Q: How can a nanobody grip a mostly helical surface where greasy side chains lie among charged ones, covering the former without stranding the latter away from water? The site belongs to a DUF115 domain-containing protein from Actinomycetes, possibly a single domain of it.

The target: MEVNDFYWYSRQITDQLAPKISPKYRPIVLASGGAGAWDLAIPILVGALSKEDVVITTAEKDALRELMEFRREPLTYLEQIRTSD

The starting nanobody: EVQLVESGGGLVQPGGSLRLSCAASDYTVSFNLMGWYRQAPGKGREFVAAISYGGRPVYADSVKGRFTISRDNSKNTVYLQMNSLRAEDTAVYYCAALTYGISFELYWGQGTQVTVSS

Co-folded model of the target and the binder:
């Protein structure tokens, strides 16, 4: 994965999943992404999805995993997220 | 127990400046993100700015160019320099801190009043 791919996929998945998290976390995820700070936006999005017990698809979870691994972020919260399919 | 203590609020005229500080009481906790939210009378709490442990700032569009966030990791303290203040900046400003490691937790301060009035 190249850095430009990381930015593009981070924006796509954030736009898709940020509506599913509460106003407690959503503004900071969106502001981070709007500033191009995807290294902040993605871990916070993953943590919020896990904390708020949001169910996502396997494809969405796999996309998040690839982004977290690109940044060498821990997968602890990501692996706890339940999938609908 | 983590406590976030804000200071630096007050009354200022439009166009003026204020500097907010927020210190965490527990020096053993490293926060991935520290920042500020605000709540105007009769409105919901809105995001203002945040800064990562590494020093990368993020701002709400309404404050870009006017506010500057910084942090001193050795003091577990975050600062908000507010310039070119407007009446719509009047609010209670809440310090916030976020961990996302062993625990994913968002901590709040008690708030400090900022009033912009002629």
């Amino acid at each position: 994965m190249e850095v430009n791919d990381f930015y593009w996929y981070s924006r796509q998945i954030t736009d898709q999943l940020a509506p599913k998290i509460s106003p407690k976390y959503r503004p900071i995820v969106l502001a981070s992404g709007g500033a191009g700070a995807w290294d902040l936006a993605i871990p916070i999005l993953v943590g919020a999805l896990s904390k708020e017990d949001v169910v996502i698809t396997t494809a969405e979870k796999d996309a998040l995993r690839e982004l977290m691994e690109f940044r060498r972020e821990p997968l602890t919260y990501l692996e706890q997220i339940r999938t609908s399919d | 127990e983590v406590q976030l203590v804000e200071s630096g609020g007050g009354l200022v005229q439009p166009g003026g400046s204020l500097r907010l500080s927020c210190a965490a009481s527990d020096y053993t906790v490293s926060f991935n993100l520290m920042g500020w939210y605000r709540q105007a009378p009769g409105k919901g709490r809105e995001f203002v700015a945040a800064i990562s442990y590494g020093g990368r700032p993020v701002y709400a569009d309404s404050v870009k160019g006017r506010f500057t966030i910084s942090r001193d990791n050795s003091k577990n303290t975050v600062y908000l320099q507010m310039n070119s203040l407007r009446a719509e900046d009047t609010a209670v400003y809440y310090c916030a801190a976020l961990t996302y490691g062993i625990s994913f937790e968002l901590y709040w301060g008690q708030g400090t009043q900022v009033t912009v009035s002629s």

A: In the starting model, the binder's CDR3 loop lies against target Y25, I44, K51 and Y77, while CDR1, CDR2 and framework F47 cover the stretch from target I28 to L40. Numbering is sequential along each chain and follows no antibody scheme. Every structure here, and every gain, loss or tie, is a computational estimate rather than a measurement.

Q: Each round builds on the best design so far, the parent sequence. With F104->W, is binding tightened or loosened?

A: Greatly loosened, by the prediction. In CDR3, F104 nestles among target Y25, I44, G47, A48, K51 and Y77. Tryptophan loses target Y25 and A48, and binder S52, V58 and Y100 give up contacts too. The larger ring probably fits poorly and shifts the binder.

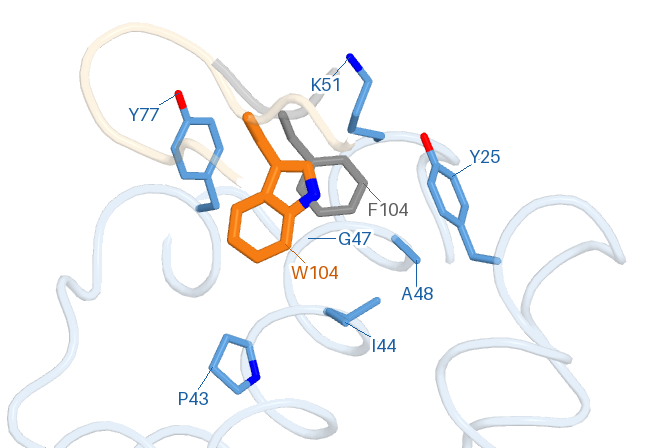
F104->W near target Y25, I44 and Y77, with the old side chain gray, the new one orange and target residues blue. Only one of the repeated predictions is pictured each time, with dashes for its possible hydrogen bonds; only those that persist from model to model count as bonds in the text.

Q: Should S52->T + R56->N + L106->F bind worse than the parent sequence?

A: No, it is predicted to bind about the same, so the parent stays. In CDR2, N56 gives up arginine's salt bridge to target D39 and its contacts with target G36 and A37. Binder T52 still meets target L40, and F106 in CDR3 still meets target K24 and Y25. Either the arginine contributes little or the other replacements offset its loss.

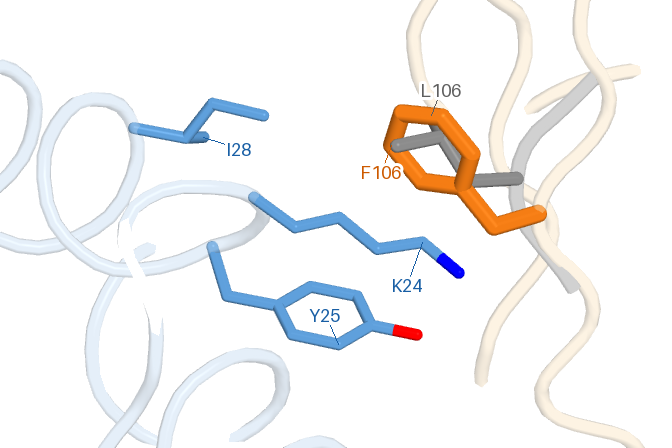
L106->F beside target K24, Y25 and I28.

Q: How does F104->I compare with the parent sequence in affinity?

A: It falls short in the model. Isoleucine keeps target Y25, I44, G47 and K51 but loses A48 and Y77, including the backbone hydrogen bond to the latter. Being hydrophobic seems insufficient without the reach of a flat ring.

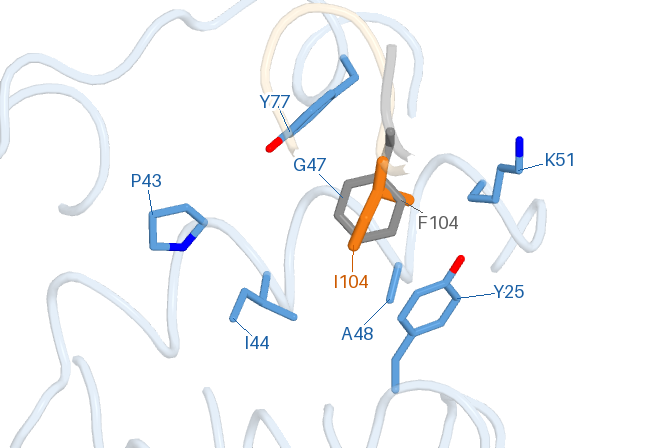
F104->I among target Y25, I44, A48 and Y77.

Q: Does G101->I tighten or loosen binding?

A: Neither, as computed, and it is not kept. This CDR3 glycine hydrogen-bonds through its backbone to target Y77. Isoleucine loses that bond and only grazes target E73, P74 and Y77, suggesting that the bond is dispensable.

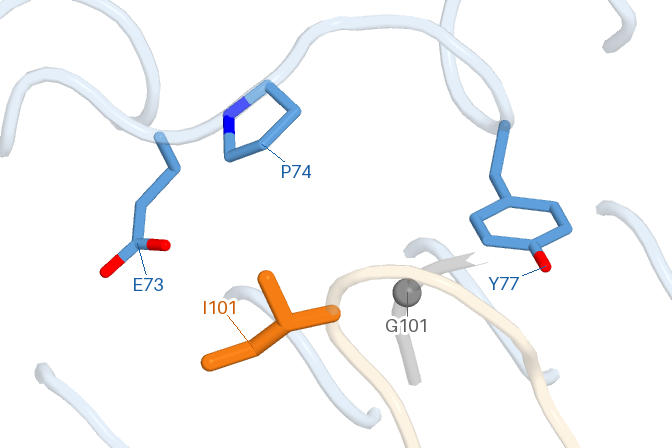
G101->I near target E73, P74 and Y77.

Q: Should V58->W bind worse than the parent sequence?

A: Yes, far worse, according to the prediction. This CDR2 valine rests against target A31 and S32. Tryptophan instead reaches target A37 and L40 and hydrogen-bonds to D39, while binder S52 loses target L40 and binder F104 loses target K51. Its bulk apparently forces a rearrangement that the new contacts cannot repay.

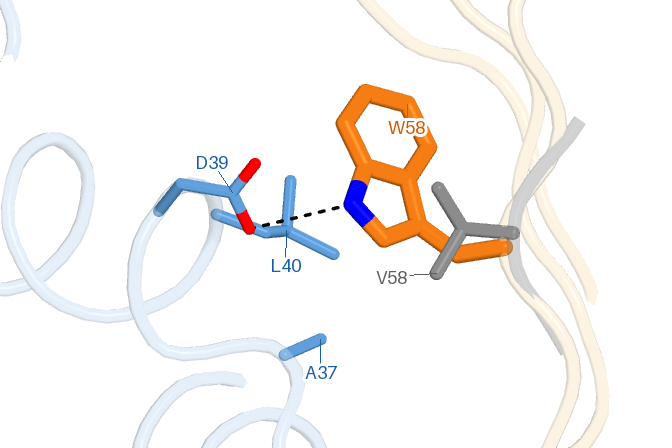
V58->W near target A37, D39 and L40, with the old binder laid onto the new pose.

Q: Where does L33->I + A50->M + G101->T stand against the parent sequence?

A: Its predicted affinity is lower. In CDR1, residue 33 moves from target I28 to L40, while M50 in CDR2 settles against target I28 and S32. Binder T101 loses the backbone bond to target Y77. That loss is tolerated with G101->I, so suspicion leans toward the other two replacements, but neither is isolated.

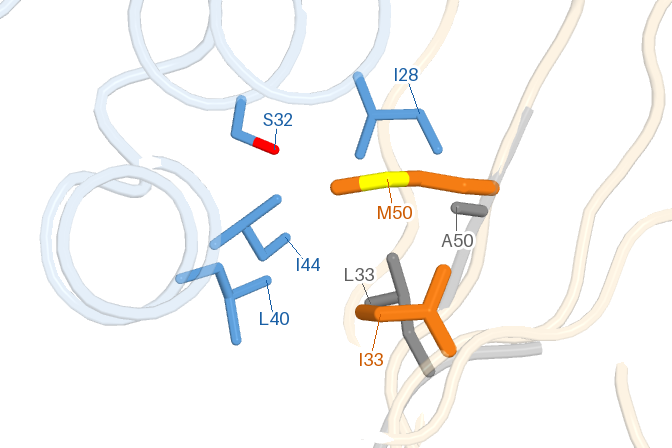
L33->I + A50->M near target I28, S32 and L40.

Q: With Y100->W, is binding tightened or loosened?

A: Tightened, in the model, and this becomes the parent sequence. The CDR3 tyrosine touches target P43 and I44. Tryptophan keeps both, extends to target L40 and adds a backbone hydrogen bond to target Y77. The broader ring plausibly shields more of this hydrophobic helix face from water.

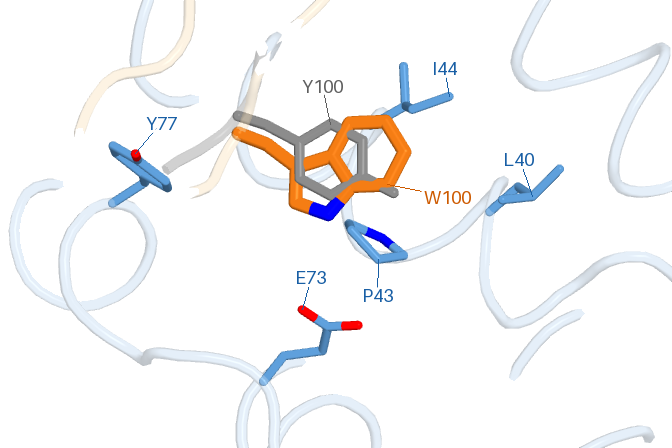
Y100->W against target L40, P43, I44 and Y77.

Q: Should I102->S bind worse than this new parent?

A: No, about the same is expected, and the parent stays. Both residues bond to target Y77 through the CDR3 backbone, so the side chain appears to matter little. Binder W100 loses its own bond to target Y77 at no evident cost, hinting that its advantage lies in packing.

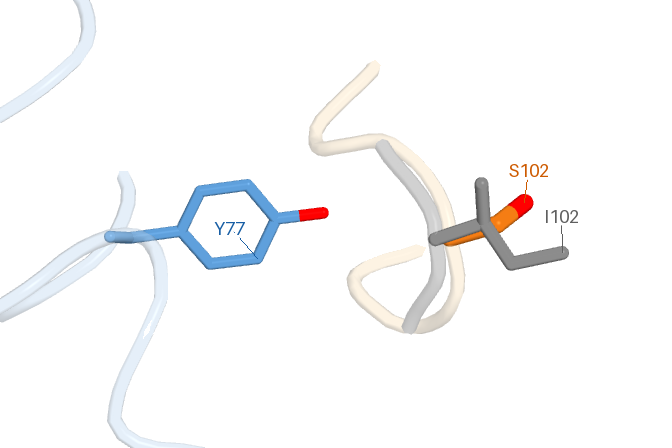
I102->S beside target Y77.

Q: How does S103->N compare with the parent sequence?

A: It is a close match in predicted affinity and is not adopted. Asparagine preserves this CDR3 position's hydrogen bond to target Y77, which uses backbone atoms that both residues share.

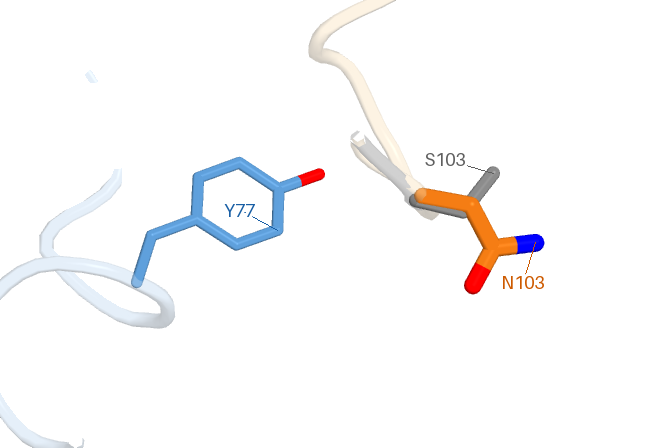
S103->N beside target Y77.

Q: Does S103->N + F104->H + L106->I tighten or loosen binding?

A: It loosens computed binding sharply. Binder H104 loses packing with target Y25, I44, A48 and K51, and binder I106 also lets go of target Y25. The backbone bonds from binder positions 100, 101 and 103 to target Y77 disappear. Since S103->N alone is neutral, the likelier causes are the smaller, more polar histidine, the isoleucine, or both.

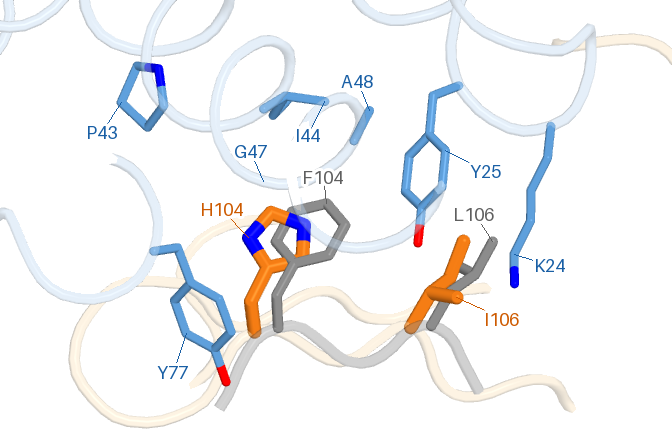
F104->H + L106->I near target K24, Y25, I44 and Y77.

Q: Should W100->Y + G101->Y + F104->Y bind worse than the parent sequence?

A: Yes, the prediction is much worse. Binder Y100 holds only target P43, and Y101 merely brushes target Y77. Binder Y104 gains hydrogen bonds to the backbone of target I44 and A48 but stops packing against I44. Undoing the tryptophan probably costs something, and burying a hydroxyl at 104 may too, though their shares cannot be separated.

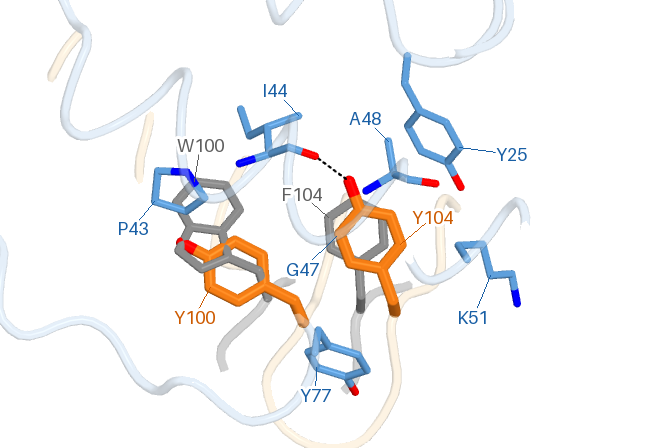
F104->Y + W100->Y near target P43, I44, A48 and Y77.

Q: How does Y53->R + Y59->F + L106->F compare in affinity?

A: It is predicted to outperform the parent sequence, and all three are carried forward. The contacts do not explain why. In CDR2, position 53 has no stable target contact before or after, and 59 only skims target A31. Binder F106 meets target K24 and Y25 as leucine does, while binder W100, G101 and S103 lose backbone bonds to target Y77. No single replacement can take the credit.

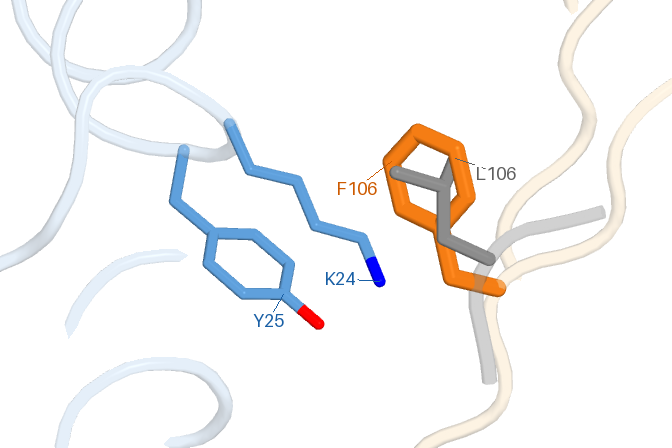
L106->F beside target K24 and Y25.

Q: With F104->T, is binding tightened or loosened?

A: Loosened, going by the model. Threonine gains a hydrogen bond to the backbone of target G47 but no longer packs against target I44, K51 or Y77. A small polar side chain probably leaves too much of the ring's space empty.

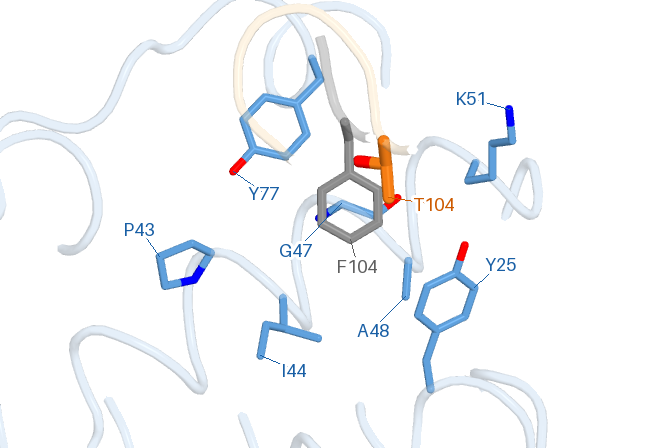
F104->T among target Y25, I44, G47 and Y77.

Q: Should I102->S bind worse when made in the current parent sequence?

A: No, the estimate is again about level, and isoleucine stays. Here it lightly touches target P74, T76 and Y77, while serine makes no lasting contact, so there seems to be little to lose.

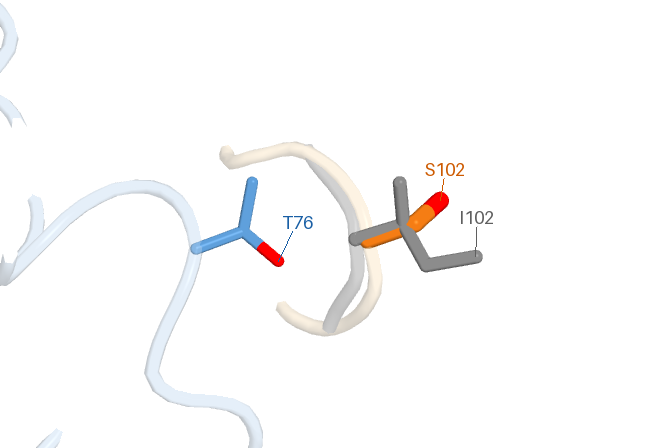
I102->S near target T76.

Q: How does L33->P fare against the parent sequence?

A: It comes out ahead in predicted affinity and becomes the parent. Proline trades target I28 for L40. Binder S52 and the G54 backbone gain hydrogen bonds to target D39, while binder R56 swaps its salt bridge with D39 for a bond to the backbone of target A35. Binder Y37 loses a bond to target K24, and binder L98 leaves target I44. Isoleucine at 33 also reaches target L40, in a losing combination, so the benefit may come from how proline lets CDR2 settle around the aspartate.

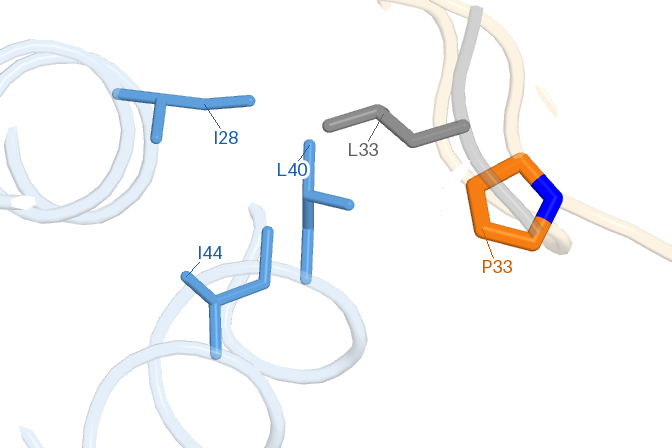
L33->P near target I28, L40 and I44.

Q: Does P33->L + R56->S + F59->Y tighten or loosen binding?

A: Modelled binding is far looser. Leucine returns to target I28, the bonds from binder S52 and G54 to target D39 vanish, and S56 loses arginine's hold on target A35, G36 and A37. Restored contacts from binder Y37, L98 and W100 do not compensate. Removing proline probably contributes, but the other two replacements may as well.

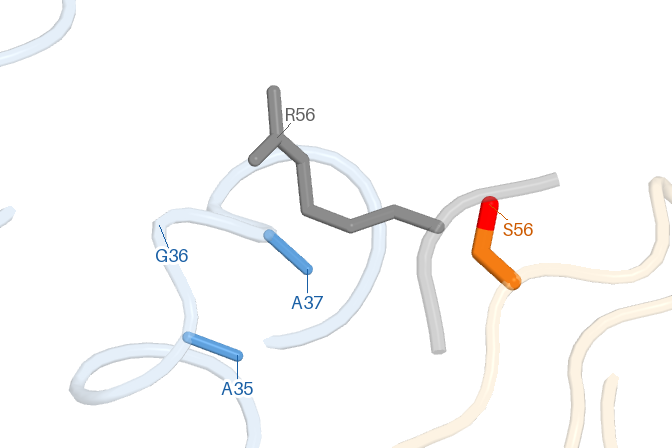
R56->S near target A35, G36 and A37.

Q: Should I102->G bind worse than the parent sequence?

A: No, it is expected to bind much the same, and the parent stays. Glycine loses the backbone bond to target Y77, and binder F104 loses its backbone bond to target K51. As with serine, removing the bulk at 102 appears harmless.

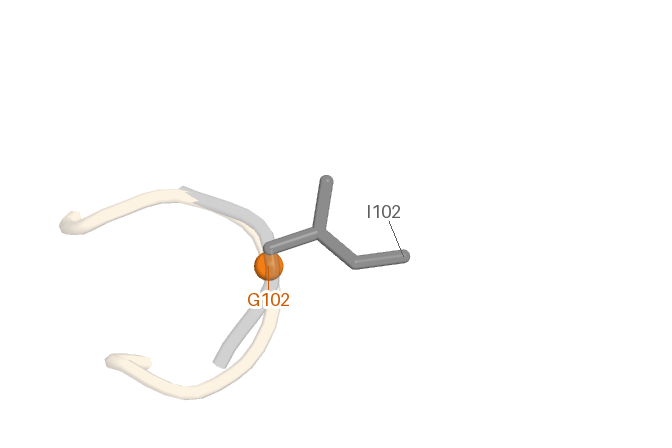
I102->G, with no target residue close enough to be drawn.

Q: Which design is best overall?

A: The one carrying L33->P + Y53->R + Y59->F + Y100->W + L106->F. It is predicted to bind far better than the start, and its interface is modelled with confidence.

Its sequence: EVQLVESGGGLVQPGGSLRLSCAASDYTVSFNPMGWYRQAPGKGREFVAAISRGGRPVFADSVKGRFTISRDNSKNTVYLQMNSLRAEDTAVYYCAALTWGISFEFYWGQGTQVTVSS

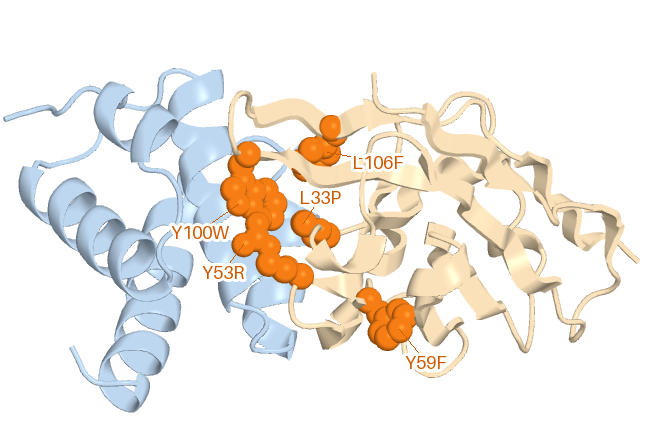
The whole final complex, with the target pale blue, the binder pale orange and side chains that differ from the start as orange spheres.

Q: What does this target want from a binder?

A: The predictions favor CDR3 aromatics sized to their sites: phenylalanine at 104, among target Y25, I44, G47, K51 and Y77, and tryptophan at 100, across target L40, P43 and I44. Beside them, binder F106 covers target Y25 and I44, E105 pairs with target K51, and framework F47 lies on target P27, I28 and A31, though none of these three is varied alone.

They also favor proline at binder position 33, with S52 and G54 bonding to target D39, R56 along target A35 to A37, and a compact valine at 58. Binder positions 101 to 103 tolerate the single replacements tried but gain nothing from them. The changes to avoid are tryptophan's bulk at 58 and a larger, nonaromatic or more polar residue at 104, even when it brings a new hydrogen bond.